# Side-chain replacements in a minibinder against an RNA 2',3'-cyclic phosphodiesterase

The target was RNA 2',3'-cyclic phosphodiesterase from Glaciecola sp., or possibly one domain of it.

Target sequence: MRLFIGLGFSHQVLGQISTYRNKALLPDSKNVAVSNFHITLCFLGSIDNNRFHQLESLHEQLSQIQMQAFSLELDKSGYWAKPKIQFIAPSVEPLALINLQHTVQSVGLDLNFPIEKRPYRPHVTLQRKVNAPSVPLFQPNITCEFNTFSLYESVSGATGVKYIKRQTYPCAN

Starting binder sequence: NNPDDNKVFILTVKEFEDYLKEEGGFTLQEVDELVADAIDMGFLIPSKDPDDQVFRMTKAQLKSFL

Co-folded model of the target and the binder:
């Protein structure tokens, strides 16, 4: 079971991200499925199915998080050469996003998940296996609002990877 | 032309993640992207039990992720 904690998008924002990719980047068969667009907060890794108590403790602790609602602007396009991905990201990271990420990461650490001590870089992956950077025709300007976060399971489907929303956690206020 | 490059390896998802971390020096976030890519390429063998899912790759295919 591969788990991560992340932010999903409304159908309207998914459409805006898809439209941006289609207009600004080269067409590619390596496009991420539109339904798979997300922002990862914390990758929890692969766990054994015999760890039900750990999963129940995770759900319990995540449900206690007091998330503040926030707005995020996806306003830059980038490329990471090592994993060969084309992505979009915020140039400004709201304090509410950083606090949520730190809190979620702390839950993962307290439950002995293999959490990395590296700077958090929020992004949305648009294309994979990009051997050379695609210079975008223009930068994105997509406003997203968040008032929930979710526990996702990464699974293999007939047409590739799928992200199944296991649980959604509302903002406190 | 190494004939060992055609040797097939069977790896659990965890073993493939560990391979990427140890041999490629990838972060967990980068590993997540590469595992998704390997699944999209059809290298993950489906199973009714998620614990029985394995990657099937040649040595050359494994090296191509590094």
């Amino acid at each position: 079971m591969r788990l991560f904690i992340g932010l999903g998008f409304s159908h309207q924002v998914l459409g805006q991200i898809s439209t941006y990719r289609n207009k600004a980047l080269l067409p590619d068969s390596k496009n991420v499925a539109v339904s798979n667009f997300h922002i990862t907060l914390c990758f929890l890794g692969s766990i054994d199915n015999n760890r039900f108590h750990q999963l129940e403790s995770l759900h319990e602790q995540l449900s206690q998080i007091q998330m503040q609602a926030f707005s995020l602007e996806l306003d830059k396009s980038g490329y990471w050469a090592k994993p060969k991905i084309q992505f979009i990201a915020p140039s400004v990271e709201p304090l509410a996003l950083i606090n949520l990420q730190h809190t979620v990461q702390s839950v993962g650490l307290d439950l002995n998940f293999p959490i990395e001590k590296r700077p958090y870089r929020p992004h949305v992956t648009l294309q994979r296996k990009v051997n050379a950077p695609s210079v975008p025709l223009f930068q994105p300007n997509i406003t997203c609002e968040f008032n929930t976060f979710s526990l996702y399971e990464s699974v293999s489907g007939a047409t590739g990877v799928k992200y199944i929303k296991r649980q959604t956690y509302p903002c406190a206020n | 032309n190494n004939p060992d490059d055609n040797k097939v390896f069977i790896l659990t998802v965890k073993e493939f993640e560990d391979y990427l971390k140890e041999e490629g020096g990838f972060t967990l976030q980068e590993v997540d992207e590469l595992v998704a890519d390997a699944i999209d390429m059809g290298f993950l063998i489906p199973s009714k039990d998620p614990d029985d899912q394995v990657f099937r790759m040649t040595k050359a295919q494994l090296k191509s992720f590094l």

All structures, and all gains, losses and neutral effects described here, were computed rather than measured.

## Step 1. Glu17Asp and Asp37Pro

Glu17Asp in helix 1 of the binder was combined with Asp37Pro in helix 2. The starting design could not be placed reliably on the target, so neither original residue had assignable contacts. Predicted affinity was essentially unchanged, and the starting design remained the parent sequence. In the variant, Asp17 formed a salt bridge with target Arg2 and a hydrogen bond with Ser46, while Pro37 lay against target Arg128 and Lys129. These contacts brought no evident advantage.

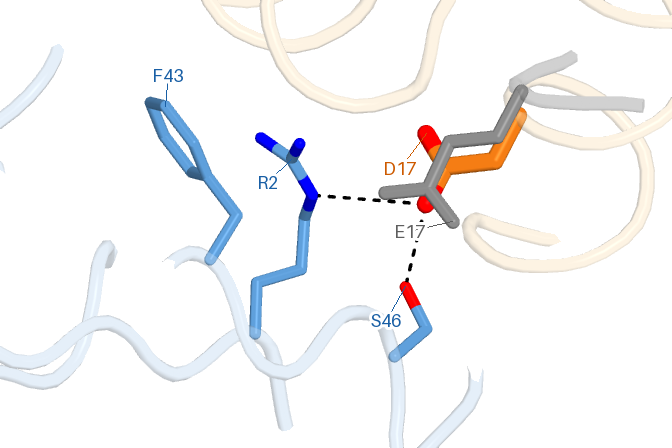
Glu17Asp near target Arg2, Phe43 and Ser46, with the old side chain in gray, the new one in orange and target residues in blue. These views use one predicted model apiece and draw its polar contacts as dashes; only those that persist from model to model count as bonds in the text.

## Step 2. Ile39Phe and Asp49Asn

Ile39Phe enlarged a side chain in helix 2, and Asp49Asn removed a charge from a loop, both in a parent with undefined contacts. The predicted effect was negative, and neither replacement was kept. The variant also lacked a reliable binding mode, leaving no structural explanation.

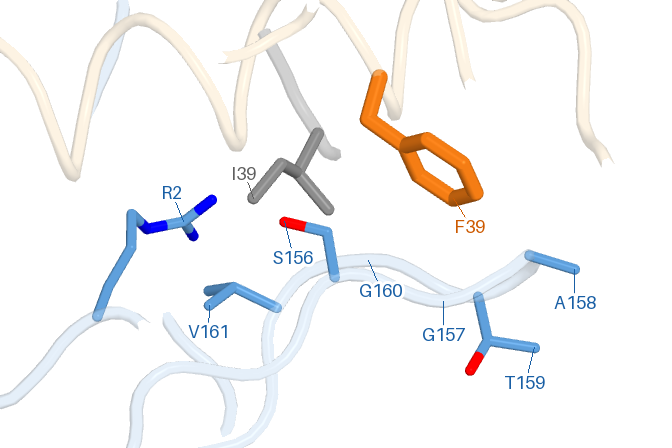
Ile39Phe with target Arg2 and the segment from Ser156 to Val161.

## Step 3. Gln29Met

Binder Gln29, in helix 2 and without established partners, was replaced with methionine. The variant was predicted to bind more tightly and became the parent sequence. Met29 nestled against target Phe43, Trp80 and His123 in a now well-defined complex. A flexible, nonpolar side chain probably suited this aromatic pocket better than an amide, which is costly to withdraw from water.

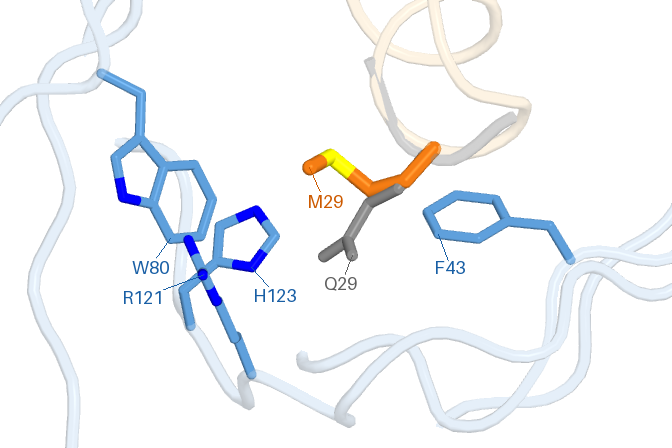
Gln29Met among target Phe43, Trp80, Arg121 and His123.

## Step 4. Leu44Phe

Leu44Phe altered a binder loop residue that only grazed target Ser156. Predicted affinity decreased, so leucine was retained. The complex could no longer be modelled with confidence. So marginal a contact did not explain the loss, although the larger ring may have disturbed the binder's own packing.

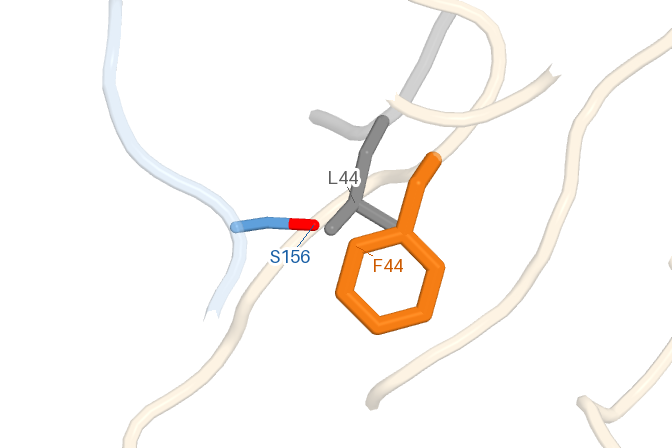
Leu44Phe beside target Ser156.

## Step 5. Asp32Leu and Asp40Glu

Asp32Leu and Asp40Glu changed two acidic residues in helix 2. Asp32 had paired with target Arg2 and touched Phe43, while Asp40 had formed a salt bridge with target Arg128 and a hydrogen bond to the Val161 backbone. The pair was predicted to weaken binding greatly and was discarded. No dependable binding mode remained. Glutamate preserved the charge at position 40 but may have been too long to satisfy both partners; its effect could not be separated from that of Leu32.

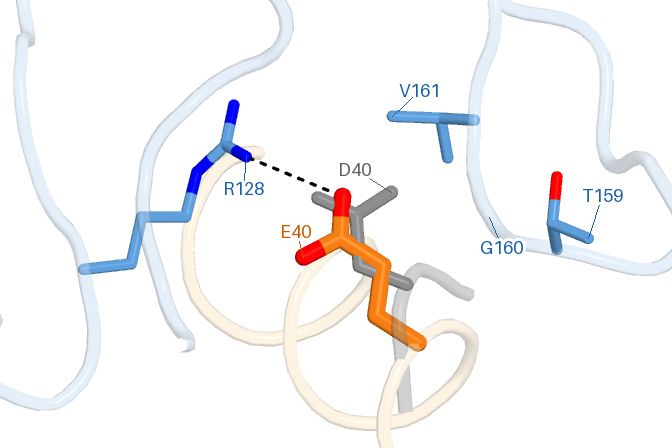
Asp40Glu with target Arg128, Thr159, Gly160 and Val161.

## Step 6. Asp37Gln and Phe65Tyr

Asp37Gln replaced a helix 2 residue resting on target Arg128 and Lys129, and Phe65Tyr replaced a helix 3 residue that brushed the same lysine. Predicted affinity increased, and both entered the parent sequence. Gln37 kept the same neighbors, whereas Tyr65 made no persistent contact with the target. The contacts did not account for the gain, though they suggested that position 37 needed no negative charge despite its basic surroundings.

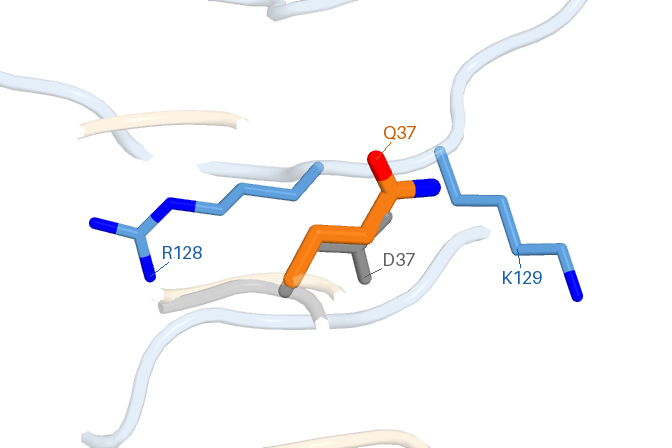
Asp37Gln next to target Arg128 and Lys129.

## Step 7. Glu33Ser

Glu33Ser shortened a helix 2 side chain with several partners. The glutamate had packed against target Ile85 and Thr125, hydrogen-bonded to His123 and Thr125, and formed a salt bridge with Arg128. The predicted effect was strongly negative, and Glu33 was kept. With serine, the binder's position became uncertain. Serine presumably lacked both the reach and the charge to sustain this network, which marked Glu33 as a likely anchor.

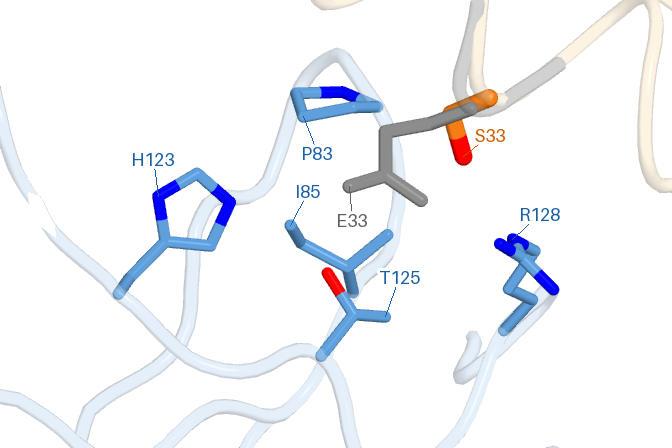
Glu33Ser with target Pro83, Ile85, His123, Thr125 and Arg128.

## Step 8. Leu28Ala, Asp32Phe and Ile39Val

Leu28Ala, Asp32Phe and Ile39Val were introduced together along helix 2. Leu28 had touched target Ile115 and Glu116, bonding to the latter through its own backbone. Asp32 had engaged target Arg2 and Phe43, and Ile39 had rested on target Ser156, Gly160 and Val161. This combination was predicted to strengthen binding and was adopted as the parent sequence.

Ala28 preserved the Glu116 interactions, and Val39 kept all three partners. Phe32 gave up the salt bridge and settled among target Phe4, His38, Phe43 and Tyr163. Binder Glu17 and Val35 also lost contact with target Arg2. Filling an aromatic pocket plausibly outweighed these losses, but no replacement was isolated.

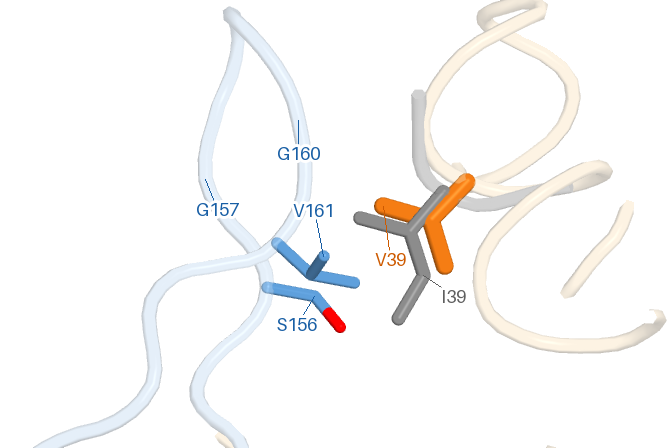
Ile39Val against target Ser156, Gly157, Gly160 and Val161.

## Step 9. Ala28Glu, Glu33Met and Asp51Pro

Ala28Glu and Glu33Met in helix 2 were combined with Asp51Pro in a loop. Ala28 had contacted target Glu116, Glu33 had bonded to target His123, Thr125 and Arg128, and Asp51 had hydrogen-bonded to the binder's own Asn49. Predicted affinity fell sharply, and all three were rejected. The variant had no reliable placement. Loss of the Glu33 carboxylate was a likely cause, given step 7, although repulsion between Glu28 and target Glu116 or a distorted loop could have contributed.

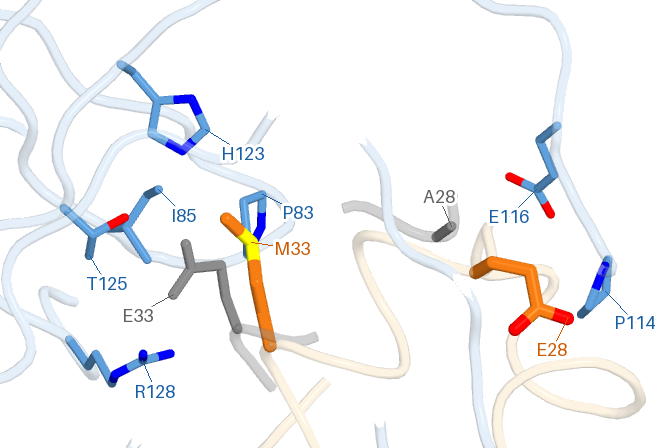
Glu33Met and Ala28Glu near target Pro83, Ile85, Glu116, His123, Thr125 and Arg128.

## Step 10. Phe26His

Phe26His exchanged the ring of a binder loop residue lying against target Lys82. The predicted effect was neutral, so the parent sequence stayed as it was. His26 maintained the lysine contact, and binder Met29 additionally reached target Pro83. The smaller, more polar ring apparently served about as well here.

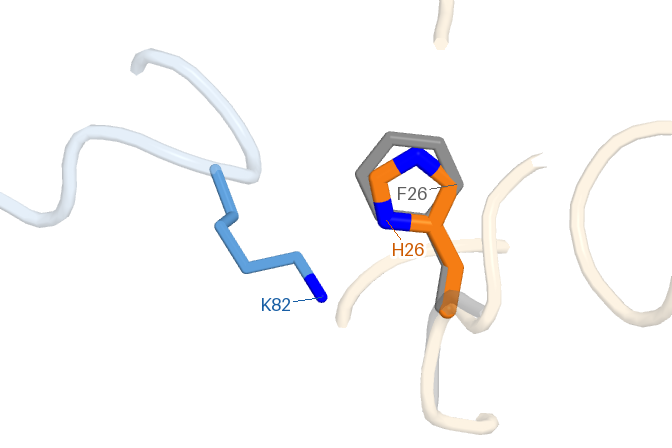
Phe26His beside target Lys82.

## Step 11. Ala36Ile and Asp51Leu

Ala36Ile enlarged a helix 2 residue facing target Arg128 and Val161, while Asp51Leu replaced the loop residue bonded to binder Asn49. The variant was predicted to bind much more weakly and was set aside.

Ile36 kept both partners, and Leu51 had no lasting target contact. Binder Met29 and Val35 gained contacts with target Pro83 and Arg2, respectively. However, three binder-to-target interactions disappeared: Gly25 with Lys82, Phe32 with His38, and Asp40 with the Val161 backbone. Isoleucine may have wedged the helix away from the target, with the altered loop possibly adding to the cost.

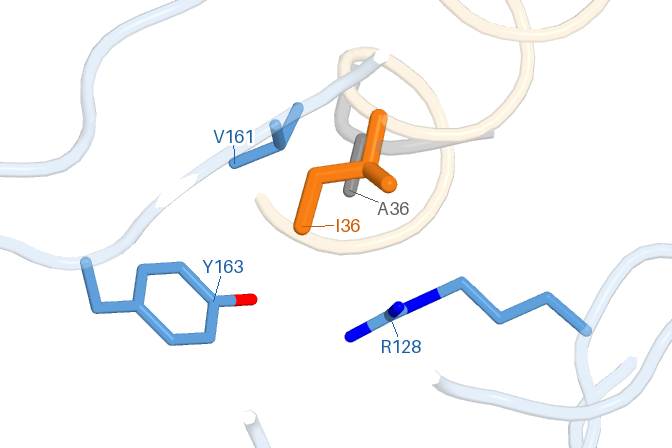
Ala36Ile with target Arg128, Val161 and Tyr163.

## Step 12. Ala36Val

Ala36Val made a smaller addition, on its own, at the same site against target Arg128 and Val161. Predicted affinity decreased, and alanine stayed. Val36 retained those neighbors and binder Leu44 gained contact with target Ser156, but Phe32 again left target His38 and Asp40 again lost its bond to target Val161. The recurrence suggested that even two extra methyl groups prevented the helix from seating closely.

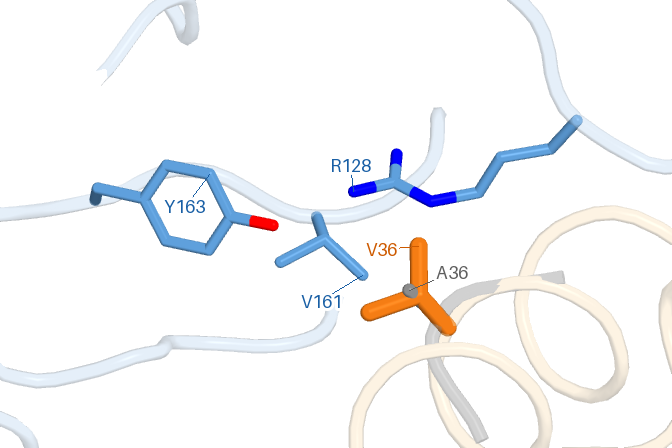
Ala36Val with target Arg128, Val161 and Tyr163.

## Step 13. Asp40Met and Gln53Lys

Asp40Met removed the helix 2 carboxylate linking target Arg128 and Val161, and Gln53Lys changed a loop residue in faint contact with target Ser156. Together they were predicted to weaken binding, and neither was carried forward. Met40 lay against target Lys30, Lys53 hydrogen-bonded to the target Ser156 backbone, and the binder's Asp51–Asn49 bond was lost. The new contacts probably failed to compensate for the two polar interactions of Asp40.

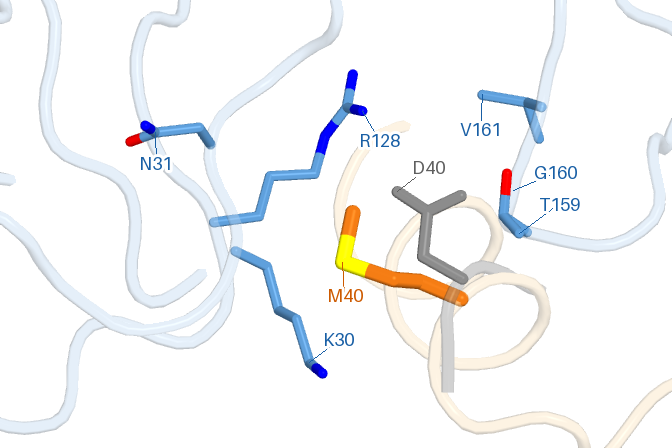
Asp40Met near target Lys30, Asn31, Arg128, Thr159, Gly160 and Val161.

## Step 14. Ala36Pro and Met41Tyr

Ala36Pro and Met41Tyr both fell in helix 2, where Ala36 had faced target Arg128 and Val161 and Met41 had touched target Lys129. The predicted effect was negative, leaving the parent sequence unchanged.

Both new residues kept these partners. Binder Glu17, Asp40 and Leu44 gained contacts with target Arg2, Lys30 and Ser156, respectively, but Val39 left target Ser156 and the bond from Asp40 to target Val161 broke once more. Proline is bulkier than alanine and interrupts helical hydrogen bonding, so it may have shifted this segment, although Tyr41 could not be excluded.

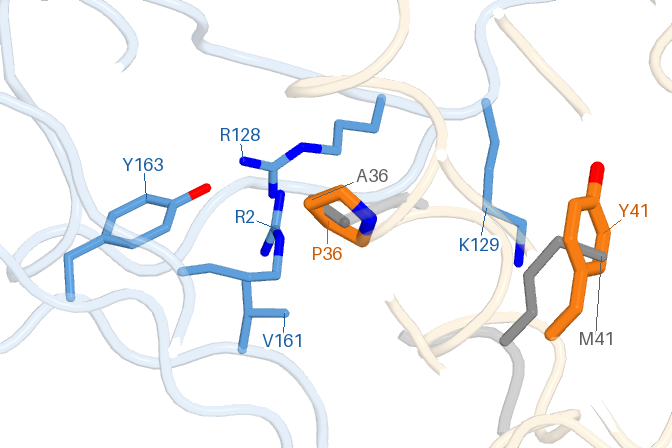
Ala36Pro and Met41Tyr with target Arg2, Arg128, Lys129, Val161 and Tyr163.

## Step 15. Phe26His and Gln37Ala

Phe26His, in the loop against target Lys82, was paired with Gln37Ala in helix 2. In this parent, Gln37 had touched target Arg128 and Lys129 and hydrogen-bonded to the lysine's backbone. Predicted affinity increased, and the variant became the parent sequence.

His26 stayed on target Lys82, and Ala37 touched only target Arg128. Binder Gly24 gained a backbone hydrogen bond to target Lys82, Pro46 reached target Ala158, and Met41 moved from target Lys129 to Lys30. Hydrogen bonds from Glu17 to target Ser46 and from Asp51 to binder Asn49 were lost. Because Phe26His alone had been neutral, the gain probably depended on Ala37, whose small size and helical preference may have allowed a better fit.

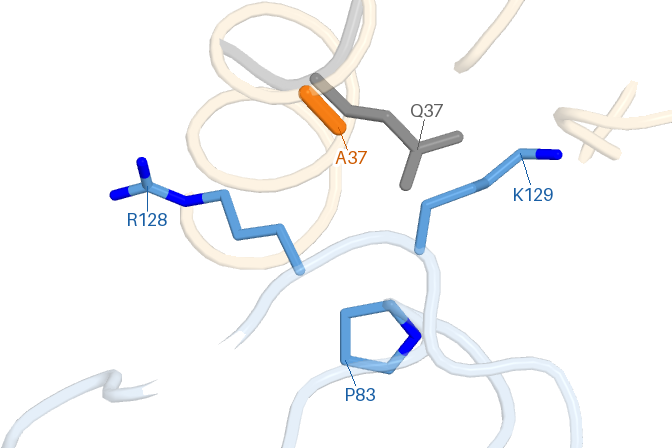
Gln37Ala near target Pro83, Arg128 and Lys129.

## Step 16. Leu34Ala and Asp40Val

Leu34Ala trimmed a helix 2 residue resting on target Pro83, and Asp40Val removed the carboxylate bonded to target Arg128 and Val161. A large decrease in affinity was predicted, and both were dropped. Ala34 made no stable contact, and Val40 only skimmed target Gly160. Binder Leu44 reached target Ser156, but Glu33 lost its hydrogen bond to target His123. Removing nonpolar packing and a polar anchor together probably loosened the helix.

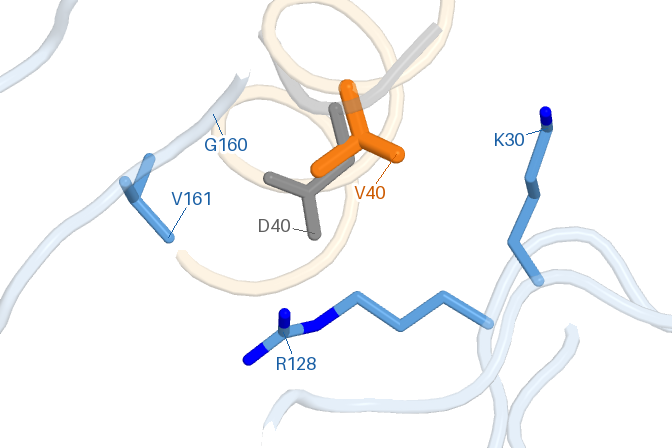
Asp40Val with target Lys30, Arg128, Gly160 and Val161.

## Step 17. His26Trp

His26Trp enlarged the binder loop residue against target Lys82. The variant was predicted to bind more weakly, so histidine was retained. Trp26 still touched the lysine. Binder Glu17 regained its bond to target Ser46, while Ala37 and the Tyr65 backbone engaged target Lys129. However, binder Gly24, Leu34 and Pro46 lost their contacts with target Lys82, Pro83 and Ala158, respectively. A site that accepted either single ring may have been too confined for the indole.

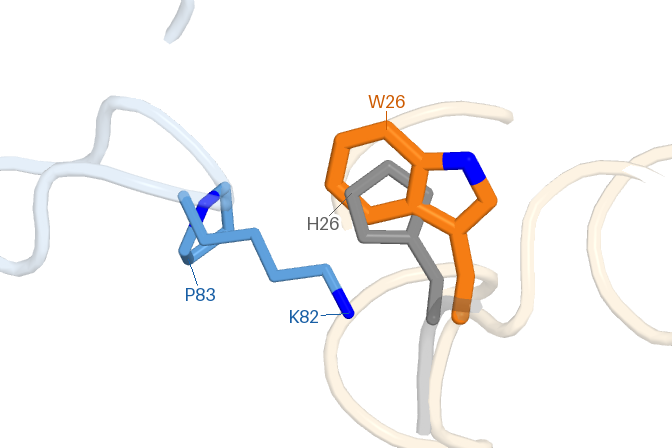
His26Trp beside target Lys82 and Pro83.

## Final design and preferences of the target

The best design was that of step 15, which had a confidently modelled interface and was predicted to bind far more tightly than the start. It carried Phe26His, Leu28Ala, Gln29Met, Asp32Phe, Asp37Ala, Ile39Val and Phe65Tyr.

Final binder sequence: NNPDDNKVFILTVKEFEDYLKEEGGHTAMEVFELVAAAVDMGFLIPSKDPDDQVFRMTKAQLKSYL

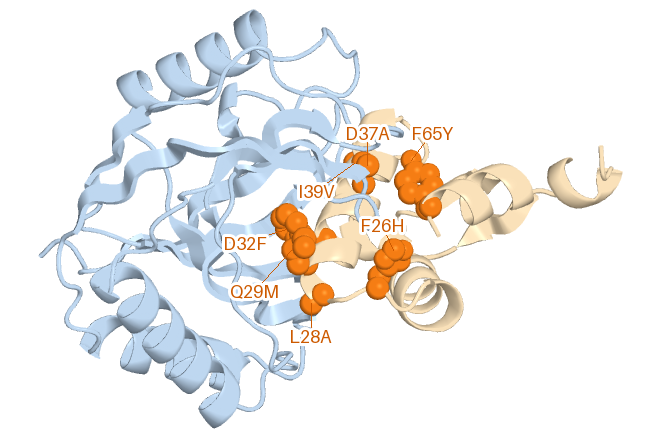
The final complex, with the target in pale blue, the binder in pale orange and side chains differing from the start as orange spheres.

The predictions favored an interface carried by binder helix 2, combining nonpolar packing with two acidic anchors. Met29 suited the pocket of target Phe43, Trp80 and His123, while Phe32, introduced with other replacements, occupied that of target Phe4, His38, Phe43 and Tyr163. Glu33 and Asp40 both paired with target Arg128, with Glu33 also bonding to target His123 and Thr125, and Asp40 to the target Val161 backbone. Every variant altering either anchor had lower predicted affinity, although only Glu33 was tested alone.

Around these residues, the predictions favored compact side chains: alanine at binder position 36 most clearly and, on evidence from combined replacements, alanine at 28 and 37 and valine at 39. Position 26 accepted histidine or phenylalanine against target Lys82. They disfavored tryptophan at 26, phenylalanine at 44, branched residues at 36, and loss of the charge or geometry of either anchor.